User: Which surface does this minibinder cover on the ESAT-6-like protein from Pauljensenia hongkongensis?

Target: MAGMEVGAGAFDFAISTVNGSSDNLTRNLNAIRGVIEGARGIWKGAAAATFQQLMTEWDQDVNNTIKALTEYVDKLNDMKRGYASTEEEAASRLKRTTSAGDYSGSF

Starting design: SNEDLQKVIDLDDETEEFAEVAEEAFKEIIELREEDDDDDVEELKEALALLKELESNISADKNAIKSIVEANQ

The two are predicted to dock like this:
């Protein structure tokens, strides 16, 4: 069970990395829009027209991907909370038992 | 899912291709017009700097996402 063997730090790393990627995609979208604006009237011809047409499709793909990443982060947060709760429940059960190391639930 | 993370990698690859196409076009225009001391040349140089920064950010993003994809396998 790979997900259950991953520590809380691994969830935090994945969450941070995916949120960072979402921010990067947003910046990349804005940067390319700025490039198109800066080249307006300067870069012309069939290549420029094709590039602008493809940018409309790409813009939509970026936004859809950012939405998917948001859902992925939500799932990681849910998994992180479940992992932390399971660890605290196990620790509480061990404290309640008077037998050293005799825990029948998670061991 | 890794499918969603793979979409990010594919998108970054596509964005990199777009940046390279624009970069080549801007370099050609700059080379042709630089002797004319054209104001448009300065705007394209600023746009070119944005494209180079974008390419660096794309490379870092792909590497970070790939590490998560590999860890999930």
């Amino acid at each position: 069970m790979a997900g259950m063997e991953v520590g809380a730090g691994a969830f935090d790393f994945a969450i941070s990395t995916v949120n960072g990627s979402s921010d990067n995609l947003t910046r990349n979208l804005n940067a390319i829009r700025g490039v198109i604006e800066g080249a307006r009237g300067i870069w012309k011809g069939a290549a420029a027209a094709t590039f602008q047409q493809l940018m409309t499709e790409w813009d939509q793909d970026v936004n859809n991907t950012i939405k998917a990443l948001t859902e992925y982060v939500d799932k990681l947060n849910d998994m992180k909370r479940g992992y932390a709760s399971t660890e605290e429940e196990a620790a509480s059960r061990l404290k309640r038992t008077t037998s050293a190391g005799d825990y029948s639930g998670s061991f | 899912s890794n499918e969603d993370l793979q979409k990010v990698i594919d998108l970054d690859d596509e964005t990199e291709e777009f940046a390279e196409v624009a970069e080549e076009a801007f370099k050609e225009i700059i080379e042709l017009r630089e002797e004319d001391d054209d104001d448009d040349v300065e705007e394209l140089k600023e746009a070119l700097a944005l494209l180079k920064e974008l390419e660096s950010n794309i490379s870092a993003d792909k590497n970070a996402i790939k590490s998560i994809v590999e860890a999930n396998q």

Expert: The binder's two helices cover a long, largely hydrophobic face of the target's helices, reaching a tryptophan in a loop. All structures and binding effects here are model predictions, so experiments might show something different.

User: What does S1Y in the binder do?

Expert: It is predicted to be very harmful. S1 sits in a loop at the binder's tip and only grazes target Y72. With tyrosine, the binder cannot be placed reliably on the target, which so slight a contact does not explain. The starting design stays.

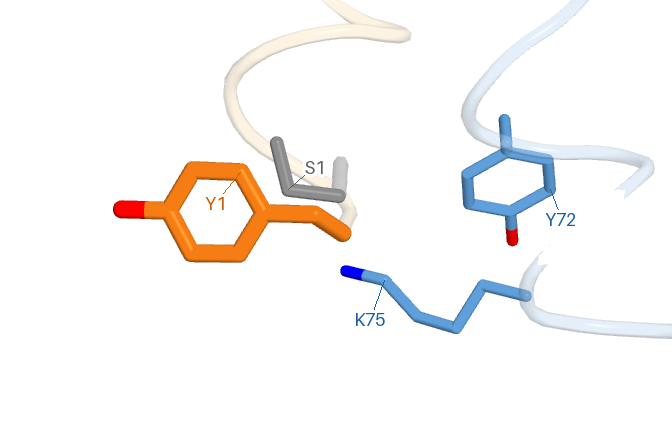
S1Y overlaid on the earlier pose near target Y72 and K75, with the old side chain gray, the new one orange and target residues blue. Only one of the repeated predictions is pictured each time, with dashes for its possible hydrogen bonds; a bond that most other predictions lack is treated as absent in the text.

User: How about L50I+I68A, in helix 2?

Expert: The pair is far inferior by the score and is dropped. L50 rests against target V35, and I68 against target A14 and T17, but the variant has no dependable binding position. Alanine may remove needed hydrophobic bulk, though this trial cannot separate the substitutions.

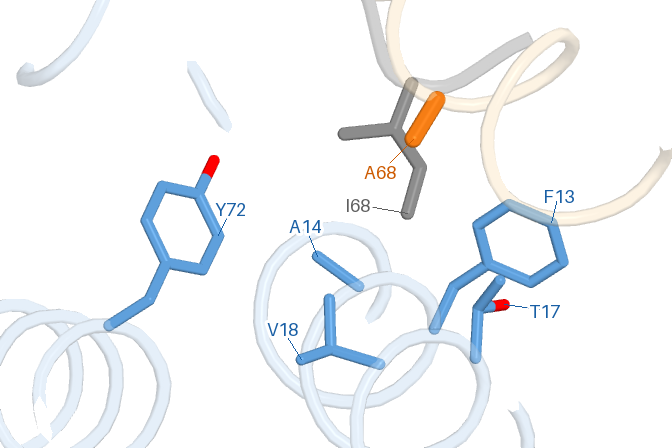
I68A overlaid on the earlier pose near target F13, A14 and T17.

User: And T15S+E31A, in helix 1?

Expert: This is expected to reduce affinity sharply, so neither is kept. T15 both touches and hydrogen-bonds to target W58, while E31 has no lasting contact. The variant's placement is uncertain. Serine keeps the hydroxyl but lacks a methyl group that may help seat it against the ring.

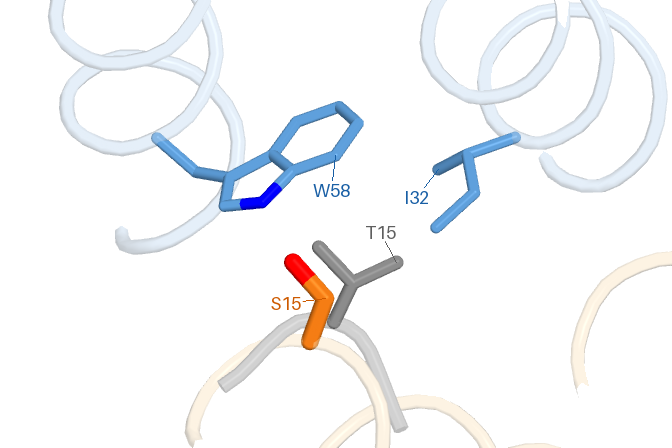
T15S overlaid on the earlier pose near target I32 and W58.

User: What happens with L5P?

Expert: It is predicted to be harmful, and leucine stays. Proline still meets target Y72, but contacts shift elsewhere: some form, while binder L11 loses target L25, binder F26 loses target V35, and binder D61 loses its hydrogen bond to target S21. Proline may distort the start of helix 1.

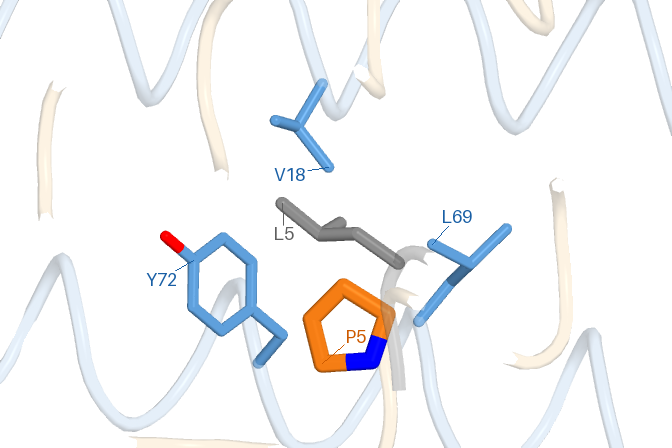
L5P with target V18, L69 and Y72.

User: What about D12L+L51V?

Expert: By the score, it is far inferior and is set aside. D12 in helix 1 brushes target L25 and N28, and L51 in helix 2 lies against target V35. No reliable complex emerges afterward. Valine may be too short, or losing aspartate may matter.

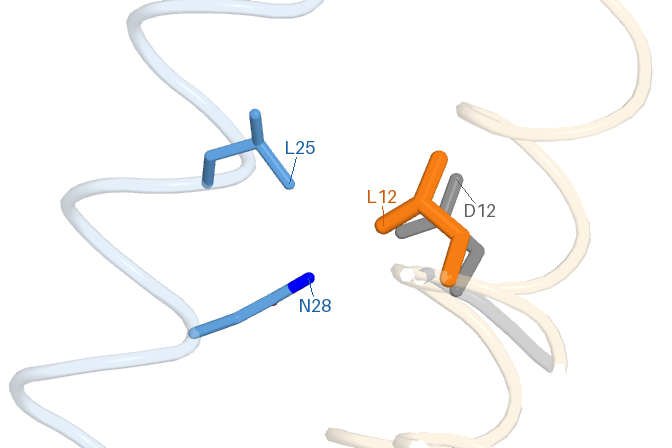
D12L overlaid on the earlier pose near target L25 and N28.

User: How does V8L+F18P fare?

Expert: It is expected to reduce affinity greatly, leaving the starting design ahead. V8 contacts target L69, and F18 nestles among target F51, L54, M55 and W58. The variant has no convincing placement. Proline removes the ring and probably disrupts the middle of helix 1, although V8L could contribute.

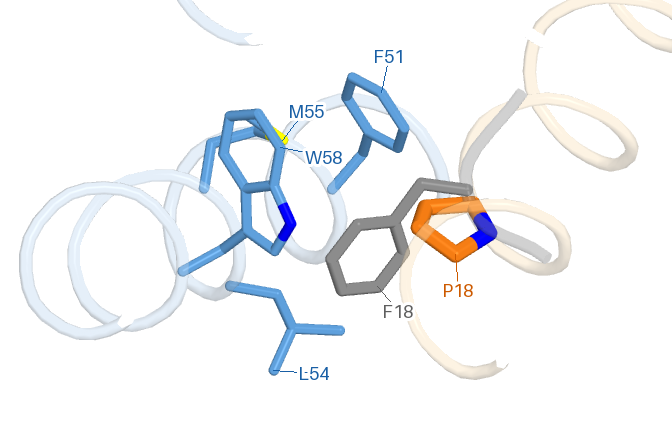
F18P overlaid on the earlier pose near target F51, L54, M55 and W58.

User: And F18L?

Expert: This substitution is expected to enhance affinity and gives the best design so far. Leucine keeps target F51, L54 and W58 while giving up M55, and binder V8 gains contact with target T65. A smaller hydrophobic side chain may let helix 1 settle more comfortably.

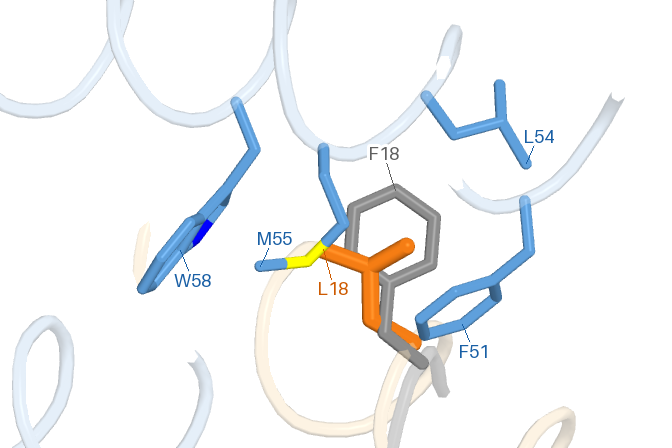
F18L with target F51, L54, M55 and W58.

User: What does adding A19V+V21L do?

Expert: The pair is superior by the score, and both carry forward. In helix 1, A19 has no stable partner, whereas V19 reaches target I32. Binder position 21 touches target F51 before and after. Added hydrophobic surface plausibly helps, but neither substitution can be credited alone.

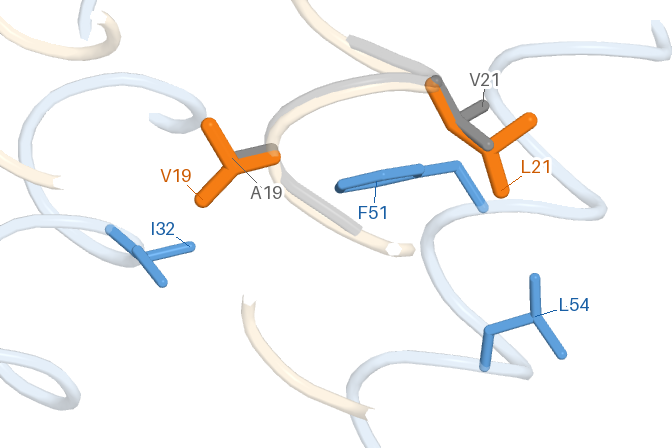
A19V+V21L with target I32, F51 and L54.

User: What about K7E+L18Y?

Expert: It is predicted to be very harmful and is not kept. K7 in helix 1 skims target T65 and A68, and L18 sits against target F51, L54 and W58. The variant cannot be positioned with confidence. Tyrosine's hydroxyl may suit that greasy patch poorly, and the charge reversal could also matter.

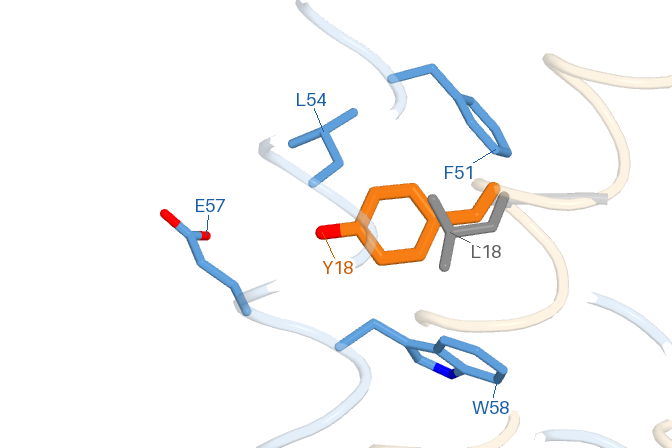
L18Y overlaid on the earlier pose near target F51, L54, E57 and W58.

User: How does I68S compare?

Expert: It is far inferior by the score, so isoleucine remains. In the best design so far, I68 covers target F13, A14 and T17. Serine yields no trustworthy arrangement, probably because a small polar group cannot replace that hydrophobic contact.

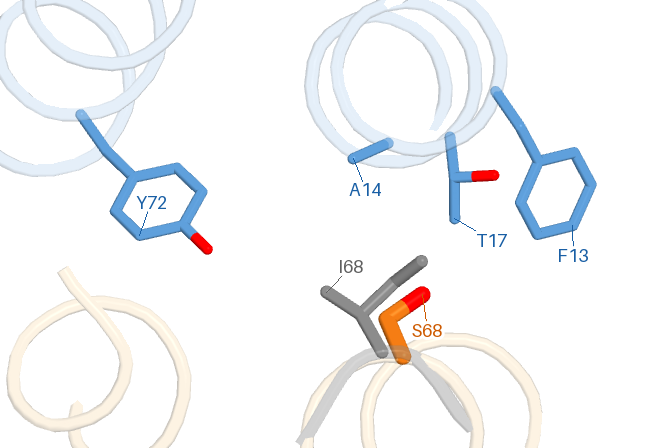
I68S overlaid on the earlier pose near target F13, A14 and T17.

User: And the trial with L11E+T15S?

Expert: These are expected to reduce affinity steeply, and both are dropped. L11 in helix 1 fits among target L25, D61, V62 and T65, while T15 bonds to target W58. The new contacts are uncertain, but glutamate would put a partly buried charge beside acidic target D61. T15S, now in two unfavorable pairs, may share the blame.

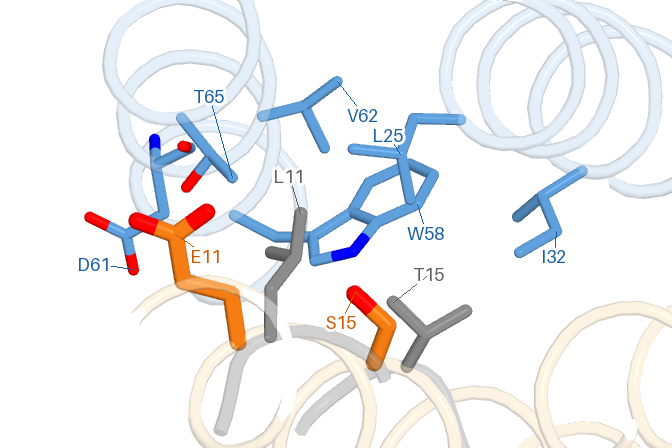
L11E+T15S overlaid on the earlier pose near target L25, W58, D61, V62 and T65.

User: What does I68Q give?

Expert: Glutamine is predicted to be very harmful and is rejected. Where isoleucine meets target F13, A14 and T17, no clear binding mode remains. Since the longer polar residue fares badly like serine, this site seems to need hydrophobic character as well as size.

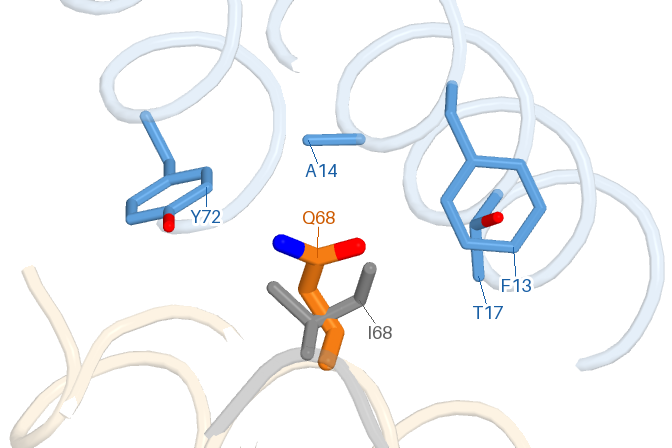
I68Q overlaid on the earlier pose near target F13, A14 and T17.

User: How about D4H+L50I?

Expert: The pair is predicted to be helpful and joins the best design so far. Early in helix 1, histidine retains aspartate's contacts with target A68 and Y72 and adds a hydrogen bond to target E71, plausibly suiting that acidic neighbor better. I50 touches target V35 as leucine does. Neither effect is isolated, but tolerance of I50 here points toward I68A as the problem in L50I+I68A.

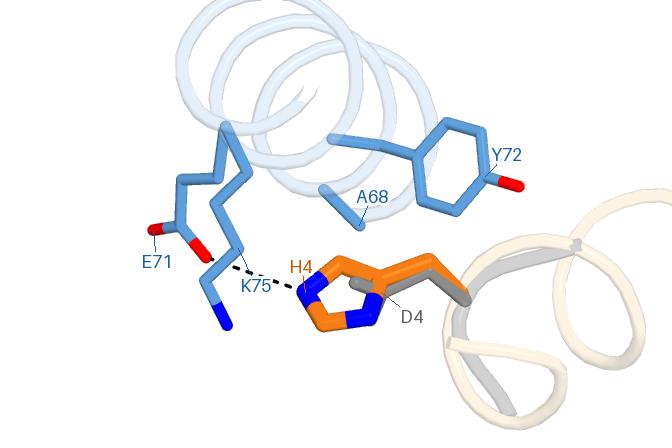
D4H with target A68, E71, Y72 and K75.

User: What happens with L18V?

Expert: Valine is expected to reduce affinity greatly, so leucine stays. L18 now contacts target F51 and W58, and valine touches both plus target L54. The contacts therefore do not explain the loss. Valine's shorter, beta-branched shape may fit less well or weaken the helix.

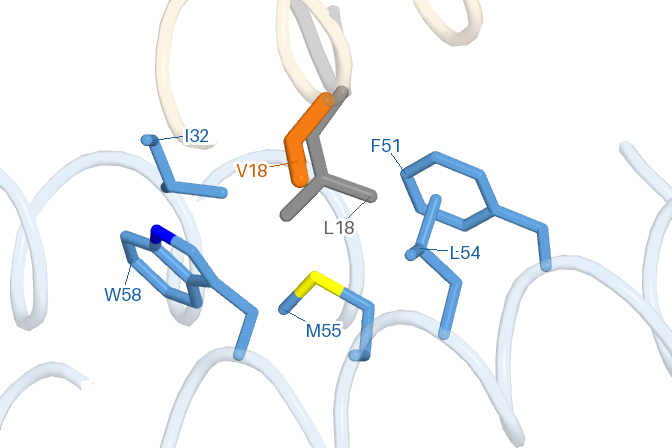
L18V with target F51, L54, M55 and W58.

User: And K7V?

Expert: It is inferior by the score, and lysine is retained. Binder position 7 trades contact with target A68 for target T65, while binder I68 loses target F13. That distant loss suggests a small shift in how the binder sits.

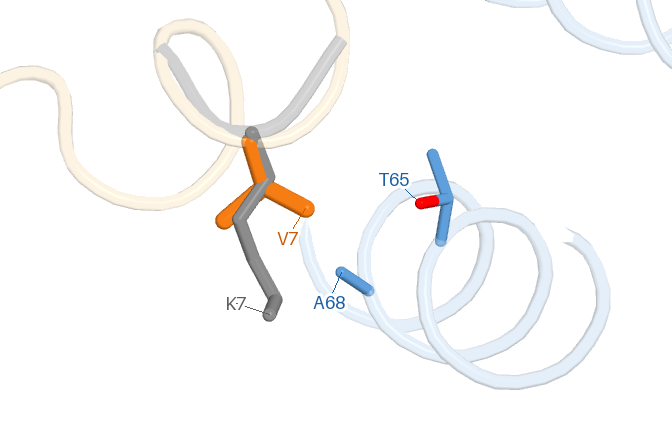
K7V with target T65 and A68.

User: What does H4D+A64V do?

Expert: It is predicted to be harmful and is not adopted. Aspartate still touches target A68 and Y72 and gains a salt bridge to target K75, but the hydrogen bond to target E71 gives way to neighboring negative charges. Position 64 in helix 2 only grazes target T17 either way. Binder D61 also loses its hydrogen bond to target N24, and binder I68 loses target F13. This fits a preference for histidine, though A64V may contribute.

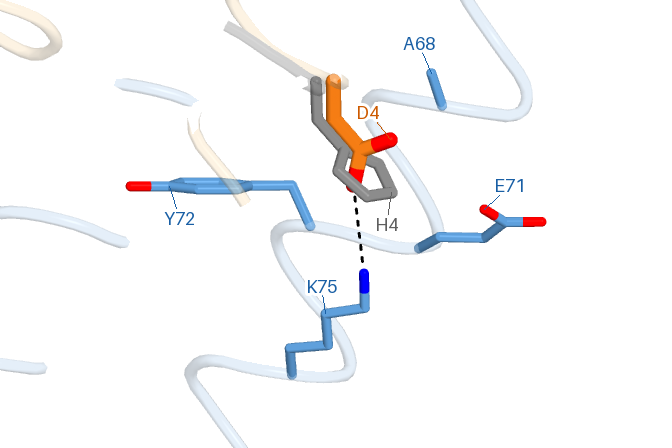
H4D with target A68, E71, Y72 and K75.

User: How does K7L+L18R fare?

Expert: The score marks it as far inferior, and neither is kept. K7 leans on target A68 and L18 on target F51 and W58, but the variant finds no dependable position. Burying arginine's charge in that hydrophobic patch is probably costly, though K7L is not examined separately.

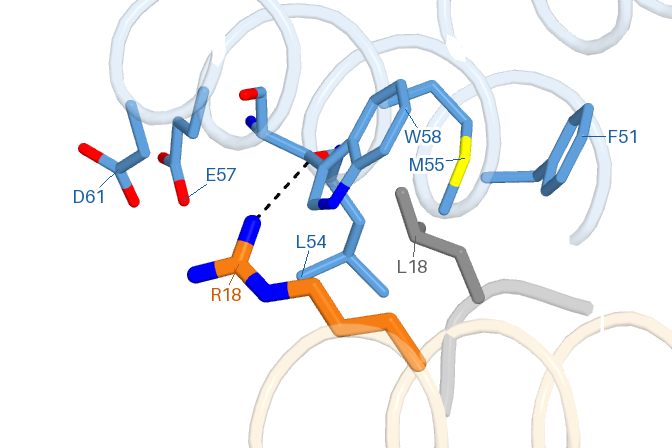
L18R with target F51, L54, E57 and W58.

User: Which design is best overall, and what does this target want from a binder?

Expert: The best carries D4H+F18L+A19V+V21L+L50I. It is far superior to the start by the score, and its interface is predicted with confidence.

Final design: SNEHLQKVIDLDDETEELVELAEEAFKEIIELREEDDDDDVEELKEALAILKELESNISADKNAIKSIVEANQ

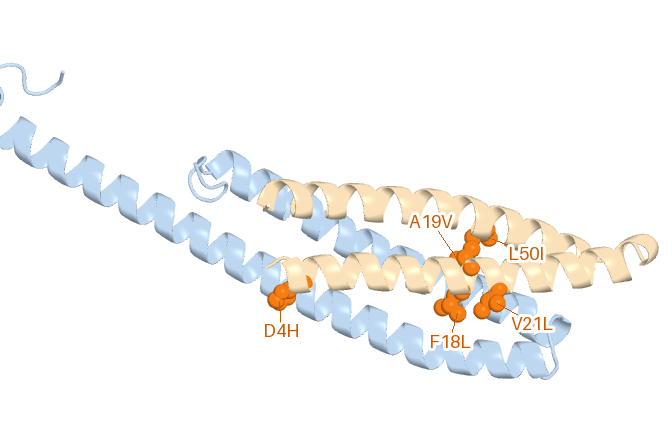
The whole final complex, with the target pale blue, the binder pale orange and side chains that differ from the start as orange spheres.

The predictions favor a continuous hydrophobic stripe on the binder. The clearest preferences are leucine at 18, against target F51 and W58, and isoleucine at 68, against target F13, A14 and T17. Paired trials give less direct support to L11 by target L25 and V62, V19 on target I32, and L21 on target F51. Binder F26, I50 and L51 extend the stripe over target V35.

Polar side chains appear to suit places where they have partners: H4 with target E71, T15 with target W58, and binder D61, never varied here, with target S21 and N24.

The predictions argue against proline in helix 1, polar residues at 68, valine at 7 or 18, tyrosine at 1 and, less certainly, charges at 11 or 18.